# A helical minibinder against an Archangium amidohydrolase family protein

The surface this binder covers, on an amidohydrolase family protein from Archangium, combines a short helical segment, neighbouring strands and several loops. It offers hydrophobic side chains, hydroxyl groups and charges of both signs.

Target sequence: MKSCNNTAWKFLSEADVFSGSELLAGGVERSHAHALSGVQNAYIVDLRSPGHGVTYEEVLTTIKEHVRGKSAGDWVFFVNFAPSLLGFVPGVGLRRLGFEQLDRISTTVNIVVESASGHGAYANSTAFASVGVTAATPAPPNSSYEVDADGELTGVMLEPPSFGPFLKHKPKDMVGRAPYGSSPTVLV

Starting binder, 64 residues: MDEFARELERFFESFPDPEDLEELAEAIRRLSIAAYDNGDYETLDALTYIEERLYFYLYRLRNQ

Computed backbone of the complex, before any changes:
Amino acid sequence: MKSCNNTAWKFLSEADVFSGSELLAGGVERSHAHALSGVQNAYIVDLRSPGHGVTYEEVLTTIKEHVRGKSAGDWVFFVNFAPSLLGFVPGVGLRRLGFEQLDRISTTVNIVVESASGHGAYANSTAFASVGVTAATPAPPNSSYEVDADGELTGVMLEPPSFGPFLKHKPKDMVGRAPYGSSPTVLV
Amino acid sequence: MDEFARELERFFESFPDPEDLEELAEAIRRLSIAAYDNGDYETLDALTYIEERLYFYLYRLRNQ
């Protein structure tokens, strides 16, 4: 039961659920790059905590810290976000990660947060504008751009085809993700 | 839409009271904590996927 047979696990993992064997560096890594003339920089920050005690507020603080000092038009990708930090919290209400939260951090630096599940992503309004996705943009098949009651984008995306255009700005992980996260390089 | 994702949505739709789905989400959160503490990352990943889709569904339901 626990160490599920291949059939049972395969059924659940058809959703591209990120396995525990991908927990390489645990915790948040600082990244930085120095922009060369006219080049937009791109950064990757790993949100996977080595312990289960990271709070929603701590994640937002981490995002703010890594966005601080970046230049307008830069891209910062936060990977391995735990969606269990969202949803309903008794006494507090619904916790969200979309334009309302991320635009408070920056409206000039492109922020993309990728779920550890591989099936969700969250971005600020400037990131959406940068890739040209609007409320009128039809989502690719089997994917969604979330909208509110007024039909406006919220910054929440479900399934890879919807956030693929955002991930094109992500620095490439060459082989096995091993050393890239320790010292990202600006590509000219 | 993915077949598994469609089955999950049908399952969520079978709950007549959204409050029951909120209780399900809290139960999944508690199970994910236990899975992480036990080093059962395969279970954690599956629970994470289900929970994320449930939050997406609940938001859509409340913003009709």

The binder's third helix makes most of the contacts, running from the target's P83 and S84, past S117 and Y122, to loops bearing E146 and D148. Its second helix meets the target's L86 and F88.

All structures and binding changes here come from computation, and none has been checked by experiment. Each variant is compared with the parent sequence, the best design up to that point. Mutations always refer to binder residues.

## L58->P

Let's talk about L58->P. It is predicted to hurt binding badly. Neither residue at this third-helix position has a lasting contact with the target, yet the binder shifts, and its E52 loses a hydrogen bond to the target's Y122. Proline lacks a backbone amide hydrogen, so it probably distorts the helix that presents the interface. The parent stays.

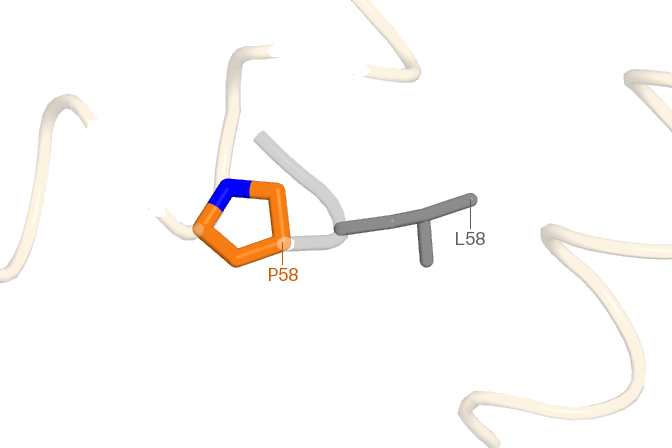
L58->P, with the old binder laid onto the new pose, the old side chain gray and the new one orange; target residues, blue in these close-ups, are too distant to appear. Dashes in these pictures mark polar contacts in a single prediction; some don't hold up in repeat predictions, and the text doesn't count them.

## E51->Q + Y59->E

Predicted affinity following E51->Q + Y59->E is roughly maintained. Both mutations are in the third helix. Q51 rests against the target's S84, as the glutamate does. Y59 spreads across the target's R96, E146, D148 and T154, whereas E59 reaches only E146. A new hydrogen bond from the binder's N63 to the backbone of target V147 may compensate. The parent is unchanged.

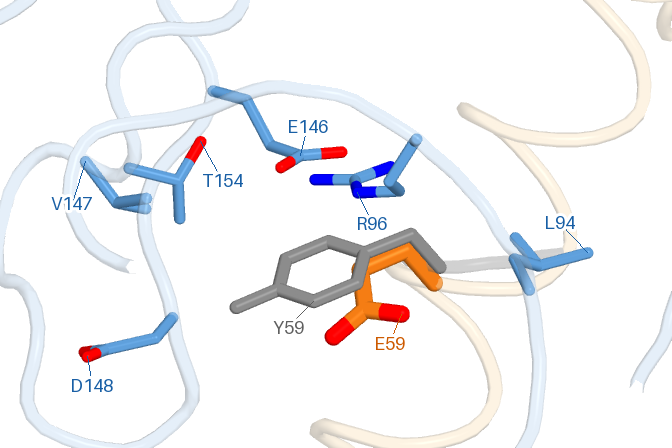
Y59->E beside target R96, E146, D148 and T154.

## Y55->Q + N63->Q

Modelled binding after Y55->Q + N63->Q improves. The pose adjusts, and position 55 exchanges contact with the target's G87 for L94. Near the end of the same helix, Q63 keeps the contact with target A149, adds D148 and hydrogen-bonds to the A149 backbone. Glutamine's extra reach over asparagine plausibly allows this, although either mutation could supply the gain. Both enter the parent sequence.

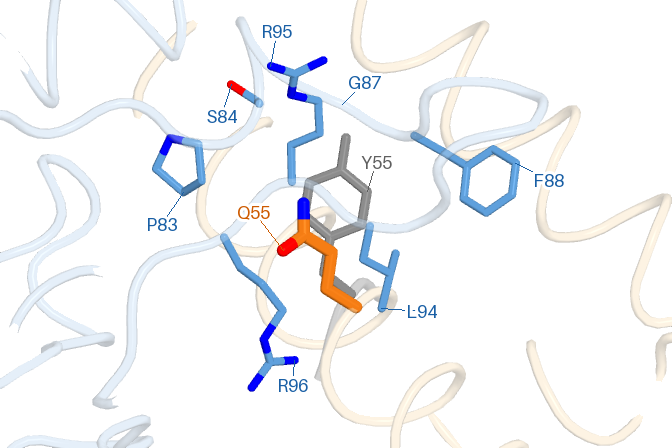
Y55->Q among target G87, L94, R95 and R96.

## D45->Y + Y59->K

Consider D45->Y + Y59->K. Relative to the parent, computed affinity is sharply lowered. D45, early in the third helix, forms a salt bridge with the target's R48. Tyrosine cannot replace that charge pairing, though it touches target L23 and A116. K59 retains only E146 from the tyrosine's broad footprint, and the binder's Q63 loses its backbone hydrogen bond. Either end of the helix could be responsible, and neither mutation is kept.

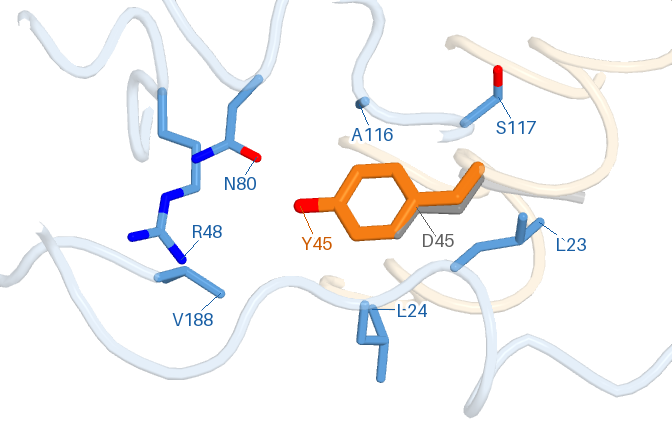
D45->Y near target L23, R48 and A116, with the old binder laid onto the new pose.

## D45->E + E52->Q

D45->E + E52->Q weakens predicted binding. E45 preserves the salt bridge to target R48. In the middle of the helix, Q52 preserves the glutamate's hydrogen bonds to the target's S115, S117 and Y122. The pose moves, but the contacts do not explain the decline. A neutral amide may accept these bonds less strongly than a carboxylate, or the longer E45 may fit less well. The parent stands.

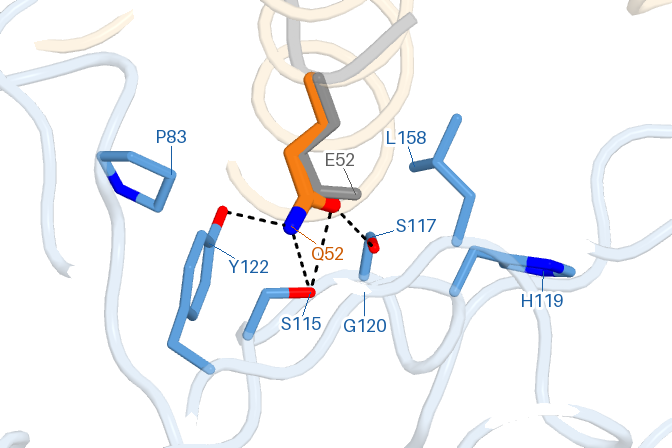
E52->Q facing target S115, S117 and Y122.

## Y49->K + E52->K

Once Y49->K + E52->K is made, the binder is expected to grip the target far more loosely than the parent does. No reliable pose emerges, so the new contacts are unknown. The mutations remove the ring lying against target H119 and the carboxylate engaging the target's hydroxyl groups. Lysine cannot accept those hydrogen bonds, which may contribute. The variant is dropped.

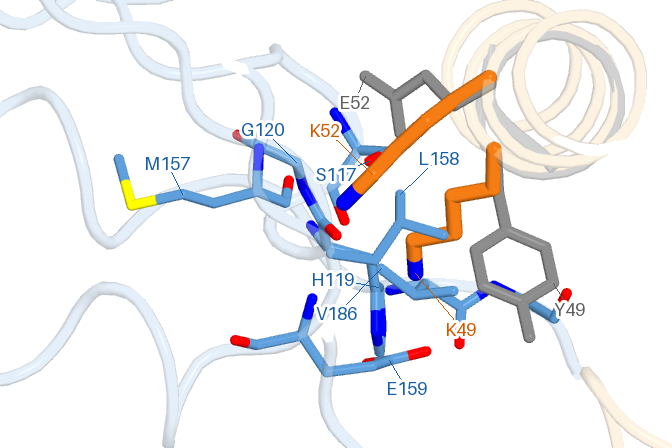
Y49->K + E52->K, laid onto the earlier design's pose, near target S117, H119, L158 and E159.

## E52->Y

Let's talk about E52->Y. It is predicted to hurt binding severely, and the binder's placement again becomes uncertain. This single mutation isolates position 52. A bulky ring with one hydroxyl presumably cannot reproduce the fit of a carboxylate among the target's S115, S117 and Y122. The parent keeps E52.

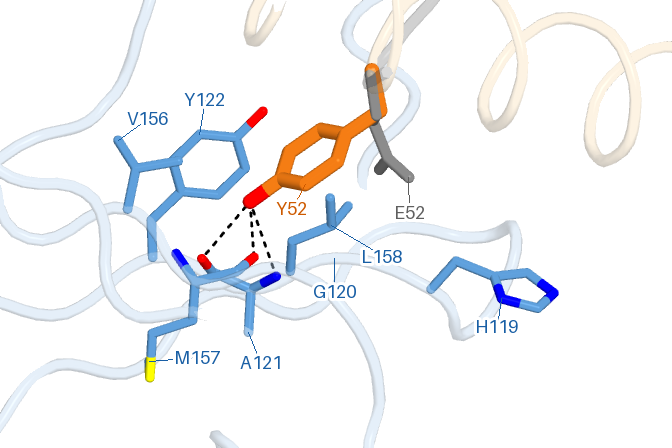
E52->Y near target H119, Y122, V156 and L158.

## D2->E + L44->W

Computed affinity following D2->E + L44->W decreases greatly. In the first helix, E2 adds a hydrogen bond to target N142. In the third, L44 nestles against the target's A82 and L85, while W44 meets A116 instead. The binder shifts, and its second helix loses contacts with target L85, G87 and F88. The large indole may be prying this side away, though its effect is not isolated. The parent is retained.

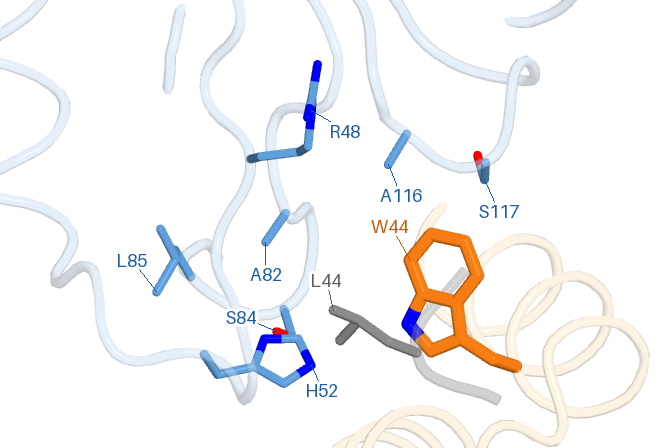
L44->W beside target A82, L85 and A116.

## Q55->K

Predicted binding after Q55->K improves. Lysine keeps the contact with target L94 and adds hydrogen bonds to the backbone of target P83 and R95. Its long hydrocarbon stem and terminal ammonium seem well suited to lying along a leucine while reaching carbonyl oxygens. The binder's Y49 also gains a hydrogen bond to target E159. K55 joins the parent sequence.

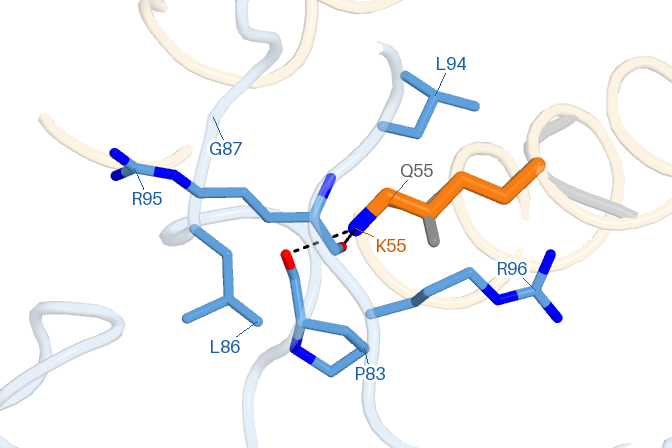
Q55->K with target P83, L94 and R95.

## S32->N + E52->R

Consider S32->N + E52->R. Modelled affinity is lowered drastically, and no trustworthy pose is found. In the parent, S32 of the second helix hydrogen-bonds to target S84. Asparagine might disturb this, but the result also fits the pattern at position 52: arginine is large, positive and a hydrogen-bond donor where an acceptor seems needed. Neither mutation is carried forward.

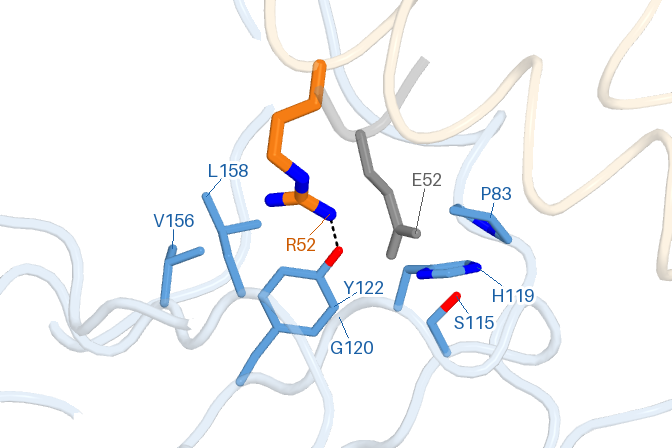
E52->R near target P83, S115 and Y122.

## Y41->F + Y59->W

Y41->F + Y59->W weakens computed binding. F41, in the third helix, lies against target R48 just as tyrosine does. W59 keeps all of Y59's partners and adds a hydrogen bond to the backbone of target V147. These contacts offer no explanation for the loss, a reminder that an added bond does not guarantee a better prediction. The parent stays.

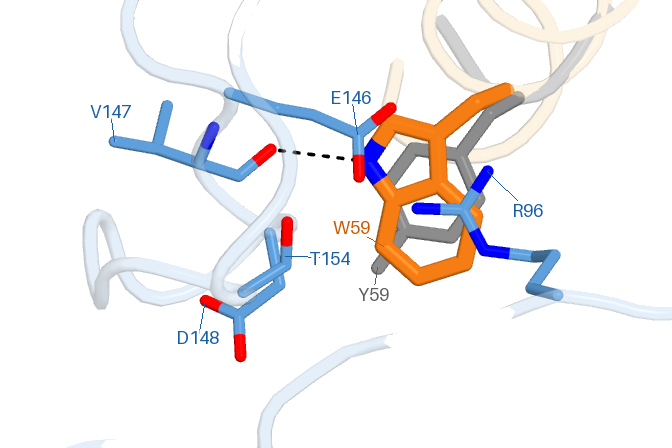
Y59->W among target R96, E146, V147, D148 and T154, with the old binder laid onto the new pose.

## Y41->F + E52->D

Once Y41->F + E52->D is made, the binder is expected to hold the target more loosely. F41 again retains target R48. Aspartate still bonds to the target's S115 and S117, but loses Y122 and P83 and touches H119 as the pose shifts. The shorter acid probably cannot span the site, although Y41->F may share the cost. The variant is set aside.

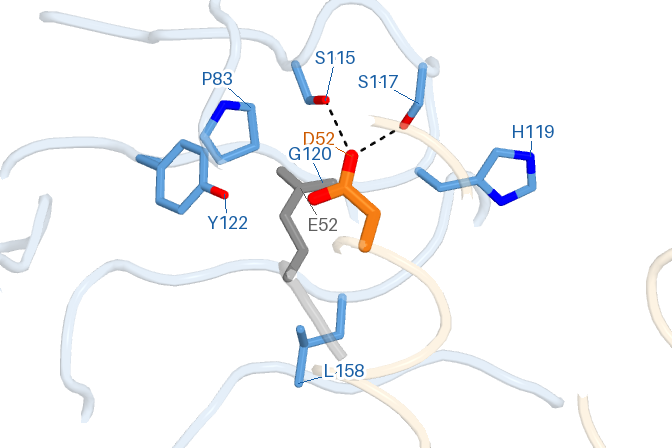
E52->D with target P83, S115, S117, H119 and Y122.

## E26->A + Y59->E

Let's talk about E26->A + Y59->E. It is predicted to hurt binding. In the second helix, A26 settles against target F88, which E26 only grazes. E59 gives up most of the tyrosine's contacts and brings a negative charge close to target E146. The binder's K55 and Q63 lose hydrogen bonds to the backbone of target P83 and A149, respectively. Repulsion may contribute, but Y59->E is tolerated alongside E51->Q in the starting design, so context or E26->A evidently matters. The parent is unchanged.

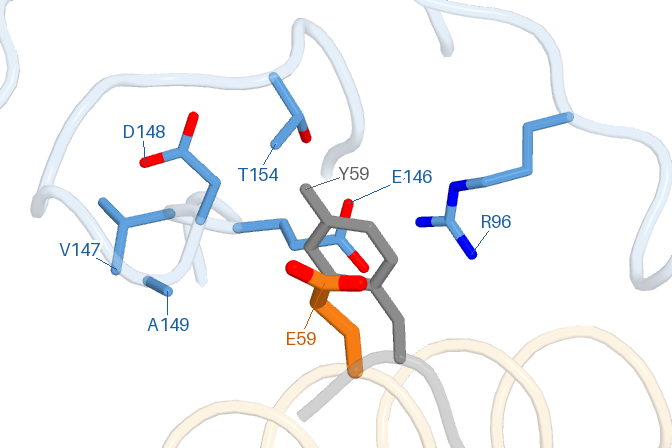
Y59->E near target R96, E146 and D148.

## F56->V

Predicted affinity following F56->V is about maintained. Valine keeps the third helix in contact with target L158 but loses S144 and E146, and the binder's Y49 loses its bond to target E159. The hydrophobic contact with L158 may be the useful part of phenylalanine's role. With no clear gain, F56 stays.

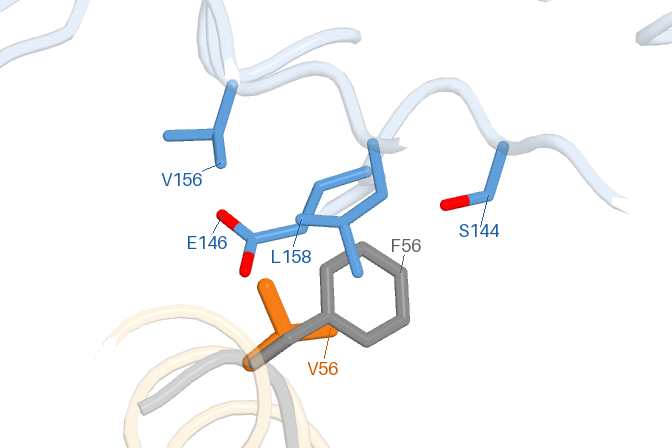
F56->V beside target S144, E146, V156 and L158.

## T48->V + E51->M

Modelled binding after T48->V + E51->M improves. Valine resembles threonine in shape, with a methyl replacing the hydroxyl. It gives up a hydrogen bond to target S84, keeps P83 and S117, and adds A82. One helical turn along, M51 lies against target S84 without glutamate's charge. Less polar side chains probably cost less to bury here, but their contributions cannot be separated. Both are carried forward.

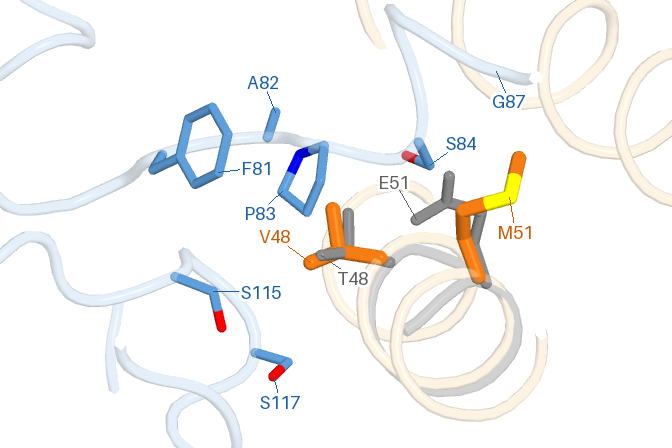
T48->V + E51->M against target A82, P83, S84 and S117.

## What this target wants from a binder

The best design overall carries T48->V + E51->M + Y55->K + N63->Q. Its interface is confidently modelled, and it is predicted to bind far better than the starting binder.

Final sequence: MDEFARELERFFESFPDPEDLEELAEAIRRLSIAAYDNGDYETLDALVYIMERLKFYLYRLRQQ

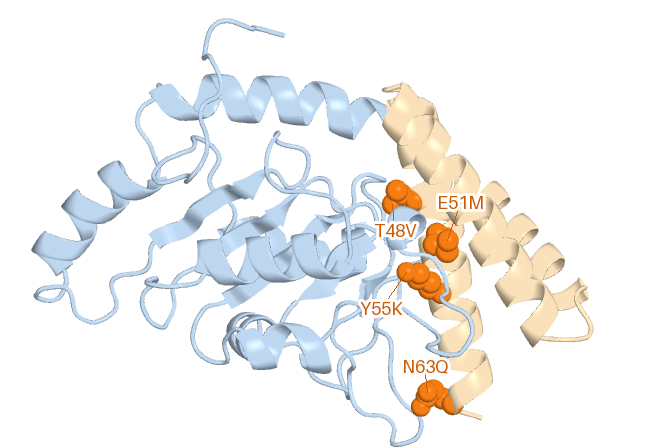
The final complex, with the target pale blue, the binder pale orange and side chains that differ from the start as orange spheres.

The predictions favor an unbroken third helix with glutamate at 52, facing the target's S115, S117 and Y122. Every variant replacing it fares worse, though only tyrosine is tried alone. They also favor lysine at 55, reaching the target backbone beside L94. With support only from paired mutations, they favor nonpolar residues at 48 and 51 against the target's A82 to S84, and glutamine at 63 near A149. Position 56 accepts either phenylalanine or valine against target L158.

The binder's L44, D45 and Y59 are reasonable to retain, for hydrophobic packing, a salt bridge and broad loop contact, respectively, though none is mutated alone. The predictions argue most clearly against proline at 58 and bulky or positive side chains at 52, and more tentatively against tryptophan at 44.